Editing an antibody against a Spirosoma carrier domain

The starting design was an antibody Fv set against the helices and loops of a carrier domain-containing protein from Spirosoma. All structures and binding effects described here were computed, not measured.

Target sequence: MTNYERAFQKLQQFLSRTFTLPYSTIAAYQQLQGTLGLSEWEFTEAVVVLETHFGVVLPDEALTPRLTVGELCTLVSQQAGIPNR

Starting design: VH: EVQLQESGPSLVKPSQTLSLTCSVTGDEDDEWGVSWIRKFPGNKLEYMGYISFIGNTFYHPSLKSRISITRDTSKNQYYLQLNSVTTEDTATYYCASRAPDVWGAGTTVTVSS VL: DIVLTQSPATLSVTPGDSVSLSCRASQSVNNRFHWYQQKSHESPRLLIKYASYRDSGIPSRFSGSGSGTDFTLSINSVETEDFGMYFCQQNKNDIGTFGGGTKLEIK

Predicted structure:
């Protein structure tokens, strides 16, 4: 599986288990704080789950209120593809 | 698969602090929070509060002055303290996932002299 | 705070009947709205999530509808195992609230 696919699966699992989002509603084009309805705190939890799981730190300026599921997974995939020291 | 189990005293005197423990087992994924919910005599449910996996707490406004939810991630345990209890706090107490969609079995606590 | 009002408080039916349970929110909860069942001596069980999506393993005779402030749980052809308490819940805010419950009992 690609790092994007791993990030998507992890985010999907977290959103479903934590916020009862039905799997069928979690698509790459959906806005986390928009169409999926996460609060700012819930969005922060989702970001931290991915950062912790993948050992990455996402740039704050990329974490916008309109960020989609697909965009978040792309950010994680890009950071996870960069060699750590 | 995740299992939650509540433990603590079944009887607490008025004005004392109710302290309960939630033990979480059976899941390698500890990236969820834990909720505390209670069911009163008369079948009413109250969502008391929640602690996220990063440690943020959210409390029902009516309980905010006397509730505390904490955790020990090394033991995978979560704790409820409810200060200054009265007979109106008599209930079955559940720990559960945030949603909640996974529930413990519940523990009945009676507040009485 | 968001108040959920369930009606009726008690619903007495014969197995095989079809019924609807109502829950009204004091303000819009969008679709952050869920239905739970609690049978005697059991922990609550999630039935319907996000207003209309059945949770895994929930029989198709259960369905949810509505949006915003007015929500309905429908049970088509009630079975004897369905008797118990039914609660609505919203979690649009970070702390959710439950409705007062509807008791489904045998007539």
């Amino acid at each position: 599986m690609t790092n994007y696919e791993r990030a998507f699966q992890k985010l999907q699992q977290f959103l479903s288990r934590t916020f009862t989002l039905p799997y069928s509603t979690i698509a790459a084009y959906q806005q986390l704080q928009g169409t999926l309805g996460l609060s700012e705190w819930e969005f922060t939890e989702a970001v931290v789950v991915l950062e912790t799981h993948f050992g990455v730190v996402l740039p704050d300026e990329a974490l916008t209120p309109r960020l989609t599921v697909g965009e978040l997974c792309t950010l994680v995939s890009q950071q996870a593809g960069i060699p750590n020291r | 698969e995740v299992q939650l189990q509540e433990s603590g005293p079944s009887l607490v005197k008025p004005s004392q602090t109710l302290s309960l423990t939630c033990s979480v087992t059976g899941d390698e994924d500890d990236e969820w929070g834990v909720s505390w919910i209670r069911k009163f005599p008369g079948n009413k449910l109250e969502y008391m509060g929640y602690i996220s996996f990063i440690g943020n707490t959210f409390y029902h406004p009516s309980l905010k002055s006397r509730i505390s939810i904490t955790r020990d991630t090394s033991k995978n345990q979560y704790y409820l303290q409810l200060n200054s209890v009265t007979t109106e706090d008599t209930a079955t107490y559940y720990c559960a996932s945030r949603a909640p969609d996974v529930w413990g079995a519940g523990t009945t606590v009676t507040v009485s002299s | 705070d968001i108040v959920l009002t369930q009606s009726p408080a008690t619903l007495s039916v014969t197995p095989g009947d079809s019924v609807s349970l109502s829950c009204r929110a004091s303000q819009s909860v969008n679709n952050r709205f869920h239905w739970y069942q609690q049978k005697s001596h059991e922990s609550p069980r999630l039935l319907i999530k996000y207003a209309s999506y059945r949770d895994s393993g929930i029989p198709s005779r259960f369905s949810g509808s509505g949006s915003g402030t007015d929500f309905t749980l429908s049970i088509n052809s009630v079975e004897t195992e369905d008797f118990g308490m039914y609660f609505c819940q919203q979690n649009k805010n970070d702390i959710g609230t439950f409705g007062g419950g509807t008791k489904l009992e045998i007539k």

Residues are numbered sequentially along each chain. Heavy-chain D29 and E31 formed salt bridges with target K10, while F53 and I54 rested on target V48, and F58 on target W41. Heavy-chain R98 paired with target E42 and E45, and A99 touched target T20. Light-chain K49, Y50 and Y53 covered the target's T20–P22 loop, with R32 reaching target G37 and E42. Each mutant was built on, and compared with, the best design so far, called the incumbent.

1. Light-chain R32Q+H34I came out behind in the prediction. In CDR-L1, R32 had made a salt bridge with target E42 and a hydrogen bond to the target G37 backbone; neutral glutamine only grazed target F19. I34 packed against target T20 more than histidine had, but this apparently did not offset the losses.

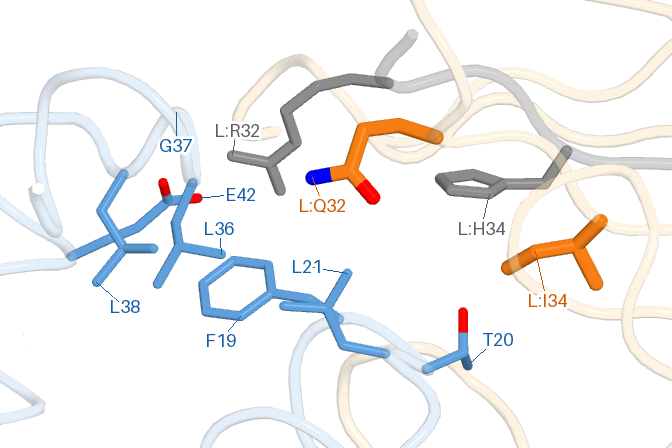
Light-chain R32Q+H34I near target F19, T20, G37 and E42, with old side chains gray, new ones orange and target residues blue. In every panel, a dashed line is a polar contact in that particular model; the description keeps to bonds found in a majority of the models.

2. Heavy-chain F58Y + light-chain Y50L was predicted to bind far worse. No reliable pose emerged. Heavy-chain F58 had lain against target W41, and light-chain Y50 across target T20, L21 and P22. Leucine may cover that loop less well than a flat ring, though the hydroxyl added at heavy-chain 58 could also have been responsible.

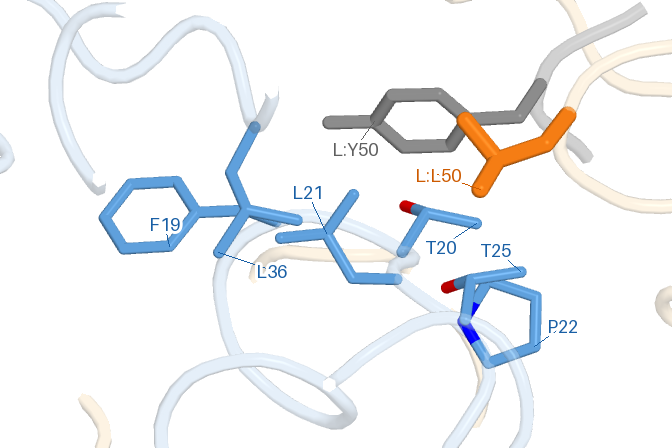
Light-chain Y50L near target T20, L21 and P22.

3. Heavy-chain F58W + light-chain Y53R was inferior by the score. The antibody docked differently: heavy-chain W58 had no consistent partner, and light-chain R53 met target W41 instead of P22 and T25. Two aromatic contacts were gone, and their separate costs are unknown.

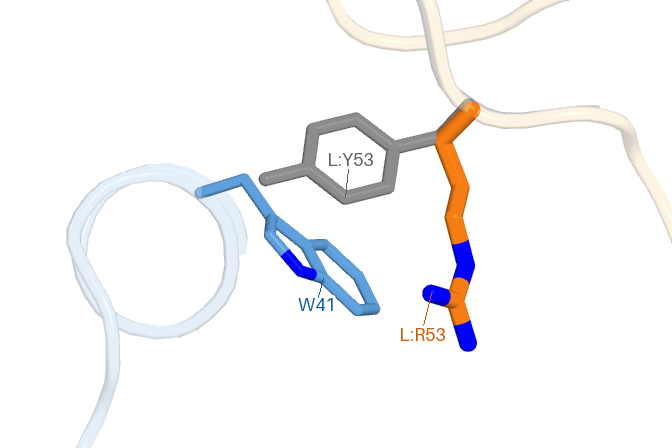
Light-chain Y53R near target W41, with the old binder laid onto the new pose.

4. Light-chain R32T alone made predicted binding much weaker. The complex could not be placed with confidence. Threonine is short and uncharged, so it presumably could not replace arginine's bonds to target E42 and G37.

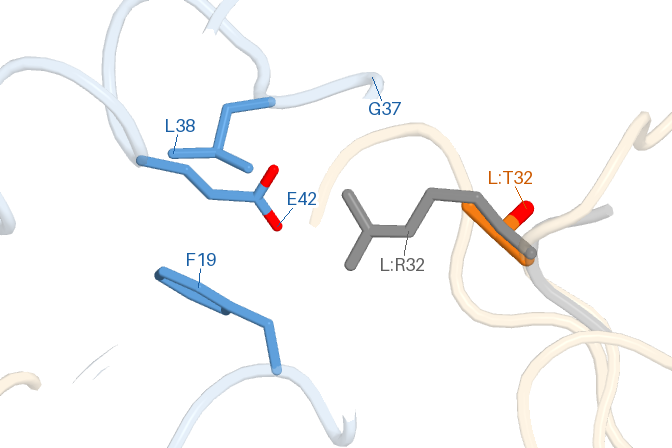
Light-chain R32T, laid onto the earlier pose, near target G37 and E42.

5. Heavy-chain A99V+D101Y was predicted to be neutral. These CDR-H3 edits came with a different pose, in which V99 touched target V48 and T52 rather than T20. D101 had only brushed target R17, and Y101 found no lasting contact. With no gain from the rearrangement, the incumbent stayed.

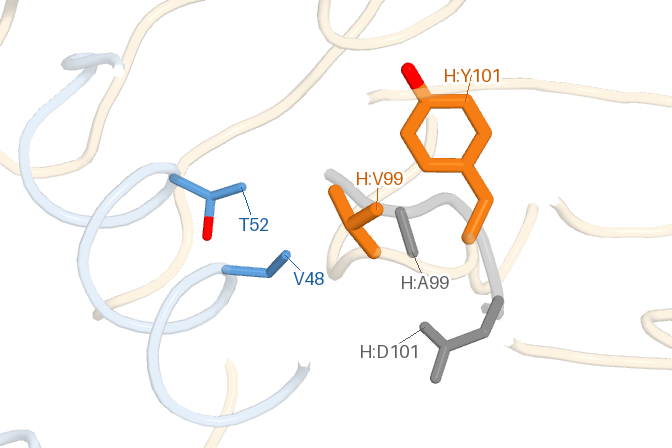
Heavy-chain A99V+D101Y near target V48 and T52, with the old binder laid onto the new pose.

6. Heavy-chain E31Q + light-chain R32M came out far behind in the prediction. It yielded no trustworthy pose. The edits removed the charges that had paired with target K10 and E42, respectively. Losing light-chain R32 might have been enough, given mutant 4, so the effect of E31Q remained unclear.

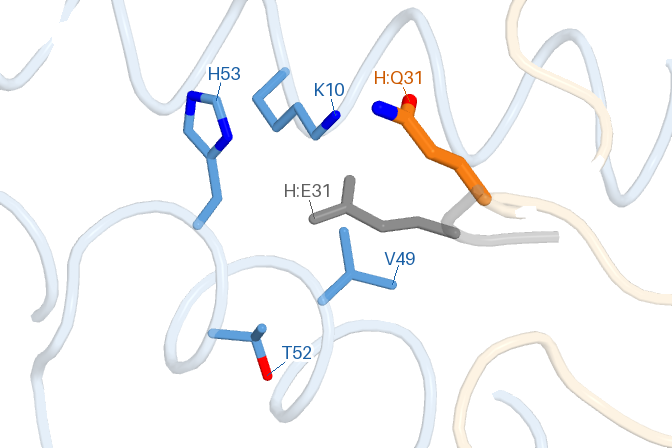
Heavy-chain E31Q near target K10, V49, T52 and H53.

7. Heavy-chain I54F was predicted to bind far better. In CDR-H2, isoleucine had touched only target V48, whereas phenylalanine lay against both E45 and V48. Heavy-chain W32 also gained contacts with target Q13, F14 and V49. The broader ring probably covered more of the helix surface, and this mutant became the incumbent.

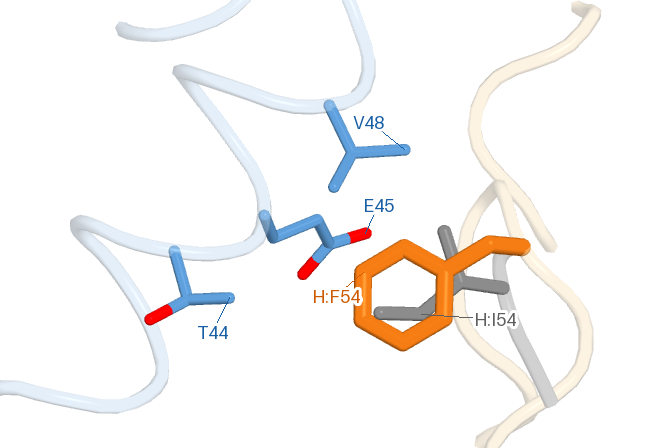
Heavy-chain I54F beside target T44, E45 and V48.

8. Heavy-chain G33F+N56R was far inferior by the score. Neither original residue had held a steady contact. F33 now met target F14 and E45, and R56 met target W41, but the pose shifted and heavy-chain W32 lost its newly gained packing. Extra contacts at the edited sites did not ensure a better prediction.

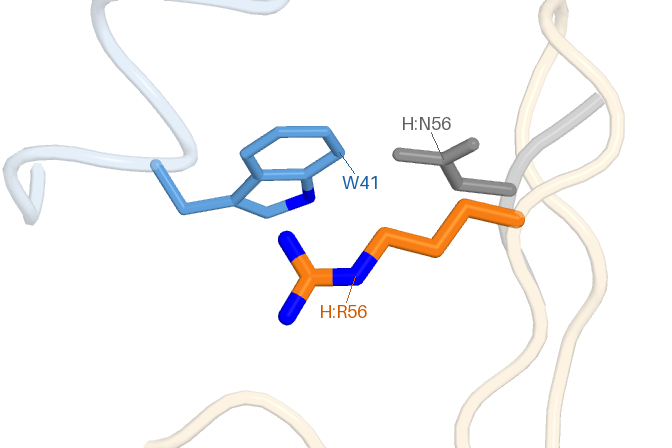
Heavy-chain N56R beside target W41.

9. With heavy-chain D30E+N56R, predicted binding was again much weaker. No dependable pose was found, although neither original residue had consistently touched the target. N56R was common to this mutant and the previous one, suggesting that a long, charged side chain fitted poorly there.

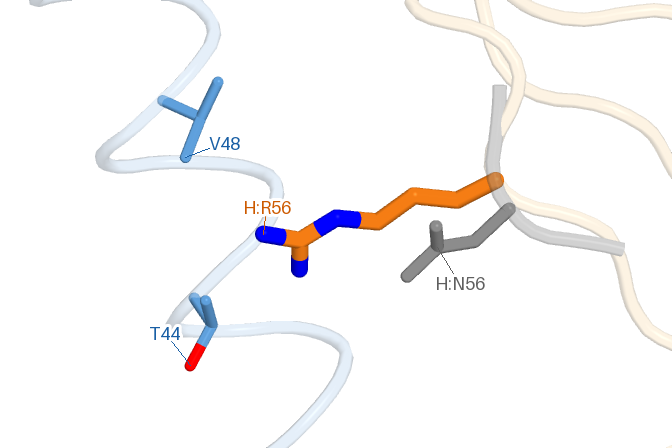
Heavy-chain N56R, laid onto the earlier pose, near target T44 and V48.

10. Heavy-chain D30E+G33F came out level in the prediction. E30 stayed unengaged, while F33 packed against target F14, T18 and E45. Heavy-chain W32 lost target Q13, F14 and V49, so the ring seemed to trade one set of contacts for another. That these two edits were tolerated together further implicated N56R, though it was never tested alone.

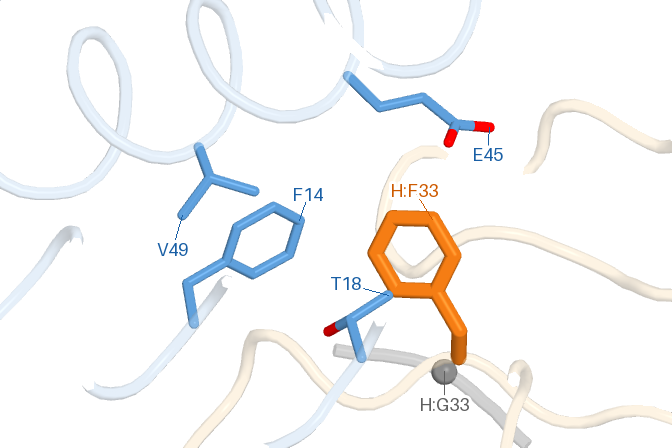
Heavy-chain G33F among target F14, T18, E45 and V49.

11. Heavy-chain D30E alone was predicted to be neutral. The longer CDR-H1 side chain kept its charge and merely skimmed target Q13, where aspartate had had no regular partner. The I54F design remained the incumbent.

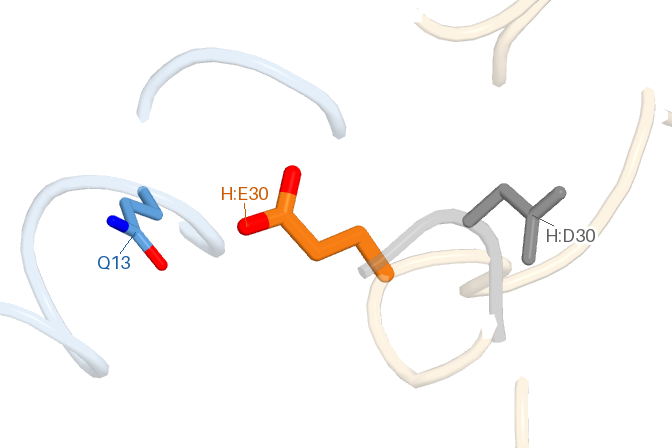
Heavy-chain D30E near target Q13.

12. Heavy-chain R98Y left predicted binding about the same. In the incumbent, this CDR-H3 arginine touched target T18 and paired with E45. Tyrosine instead packed on target T18, F19 and E42 and hydrogen-bonded to E42. The pose shifted, giving heavy-chain F54 more contacts and W32 fewer. Gains and losses apparently balanced, and the edit was not kept.

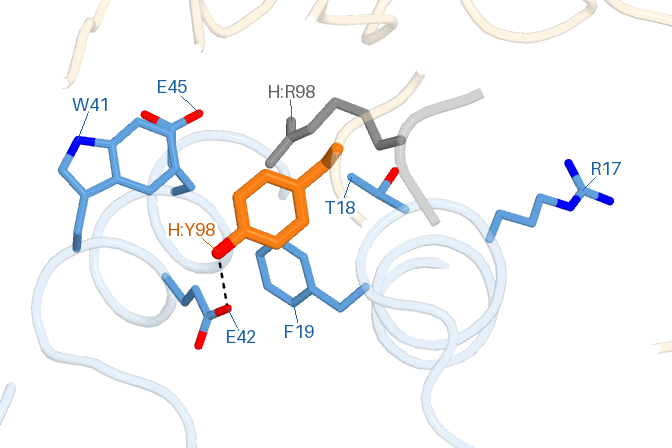
Heavy-chain R98Y among target T18, F19, E42 and E45.

13. Heavy-chain F58I+A99T was superior by the score. In a shifted pose, I58 packed on target W41, which F58 had stopped contacting in the incumbent. A99 had bonded to target R17 and T20 through backbone atoms; T99, with its small hydroxyl-bearing side chain, packed on and hydrogen-bonded to T20. Heavy-chain Y50 also reached target W41, while W32 lost packing. Neither edit can be credited alone, and both entered the incumbent.

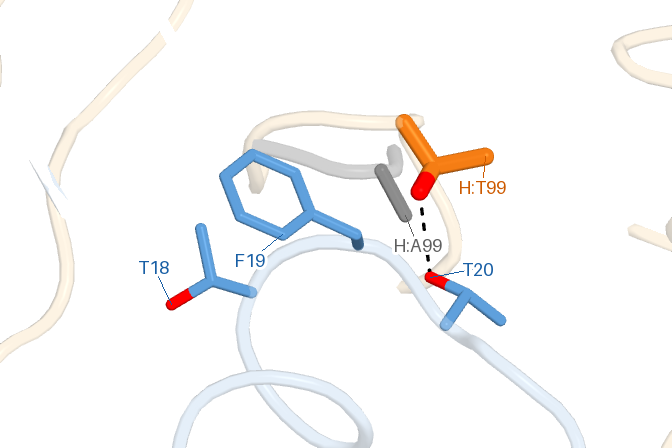
Heavy-chain A99T near target T18, F19 and T20, with the old binder laid onto the new pose.

14. Heavy-chain T99Y was predicted to be strongly deleterious. The hydrogen bond and packing with target T20 disappeared, and tyrosine lay against target E45 and V48 in a different pose. The ring was probably too large for the space beside the loop.

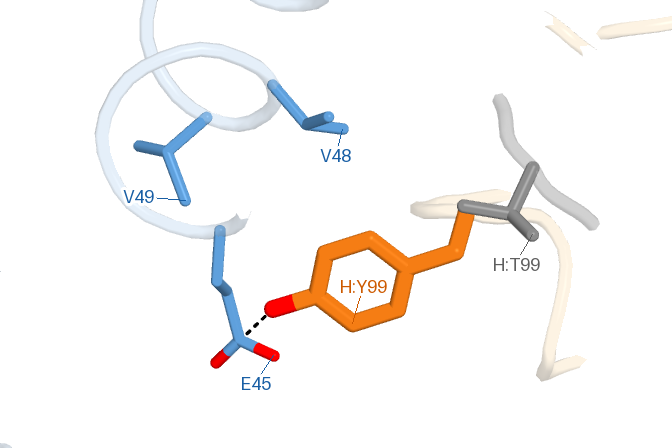
Heavy-chain T99Y near target E45, V48 and V49, with the old binder laid onto the new pose.

15. Heavy-chain E31F+R98Y came out ahead in the prediction. Position 31 gave up its salt bridge with target K10 for broad packing across target K10, F14, V49, T52 and H53. Y98 replaced a salt bridge to target E42 with a hydrogen bond and packing, while still covering T18 and F19. R98Y had been neutral on an earlier incumbent, which hints that F31 mattered by filling a largely nonpolar patch, but E31F was not isolated. Both edits were carried forward.

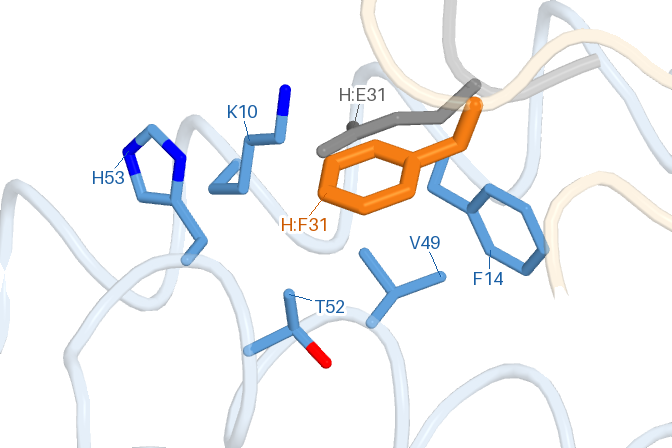
Heavy-chain E31F against target K10, F14, V49, T52 and H53.

16. Light-chain D94E was predicted to bind about as well as the incumbent. In CDR-L3, aspartate had hydrogen-bonded to target S39 while sitting near the like-charged target E42. Glutamate kept that bond and added packing on target W41, yet brought no clear benefit and was not retained.

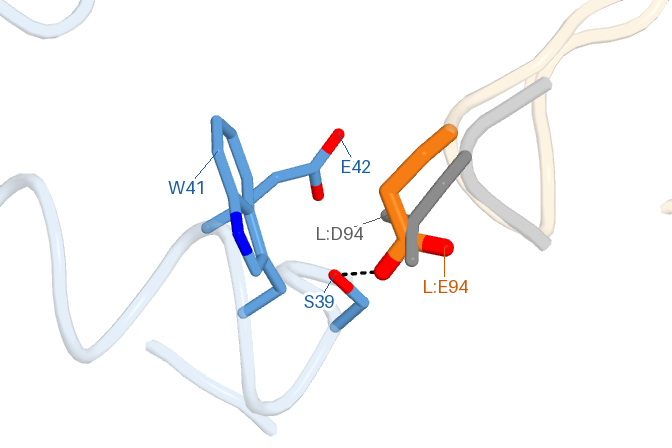
Light-chain D94E near target S39, W41 and E42.

17. Heavy-chain I58A+Y98T was predicted to bind far worse. No credible pose remained. Both edits shortened side chains at the interface, probably costing the packing of I58 on target W41 and of Y98 on target T18, F19 and E42. Their individual effects could not be separated.

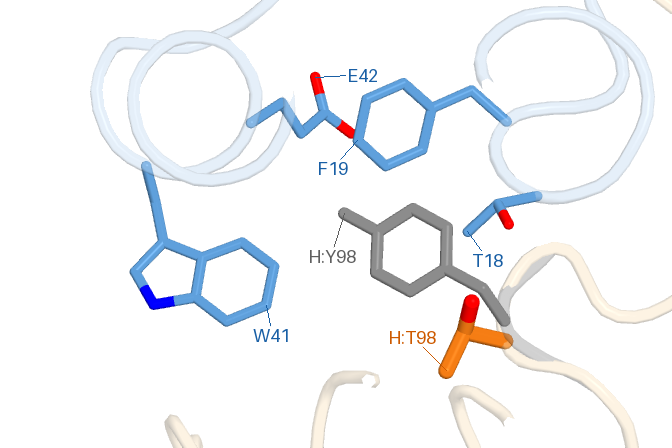
Heavy-chain Y98T, laid onto the earlier pose, near target T18, F19, W41 and E42.

The best design overall was mutant 15, carrying heavy-chain E31F+I54F+F58I+R98Y+A99T with an unchanged light chain. It was predicted to bind far better than the start, with a confidently modelled interface.

Final design: VH: EVQLQESGPSLVKPSQTLSLTCSVTGDEDDFWGVSWIRKFPGNKLEYMGYISFFGNTIYHPSLKSRISITRDTSKNQYYLQLNSVTTEDTATYYCASYTPDVWGAGTTVTVSS VL: DIVLTQSPATLSVTPGDSVSLSCRASQSVNNRFHWYQQKSHESPRLLIKYASYRDSGIPSRFSGSGSGTDFTLSINSVETEDFGMYFCQQNKNDIGTFGGGTKLEIK

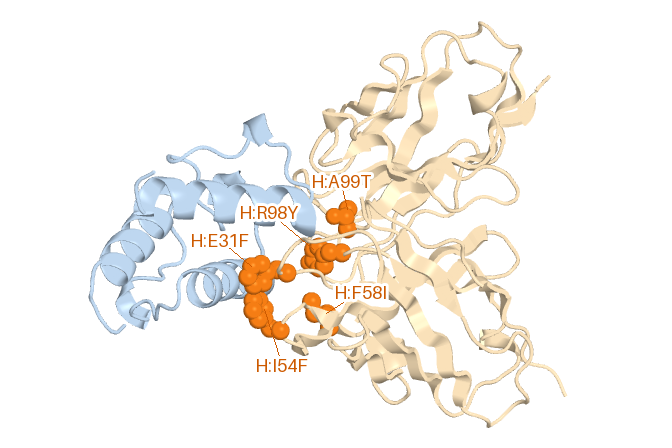
The final complex, with the target pale blue, the binder pale orange and side chains that differ from the start as orange spheres.

For this target, the predictions favored aromatic cover of the helical surface: phenylalanine at heavy-chain 54 over target V48, V49 and T52 and, less certainly, at heavy-chain 31 over target F14 and its neighbors. Isoleucine at heavy-chain 58 suited target W41, and a small polar threonine at heavy-chain 99 suited target T20, though these arrived together. Heavy-chain 98 accepted arginine or tyrosine, both long enough to pack on target T18 and bond to a nearby glutamate.

The favored design also kept light-chain R32 for target E42 and G37, and light-chain Y50 and Y53 around target P22. Heavy-chain D29 and D30 supplied acidic partners for target R17 and K10, and light-chain 94 accepted either acidic side chain beside target S39. The predictions argued most directly against replacing light-chain R32 or putting a large ring at heavy-chain 99. Paired edits also cautioned against arginine at heavy-chain 56, removing the light-chain tyrosines, and shrinking heavy-chain 58 and 98 together.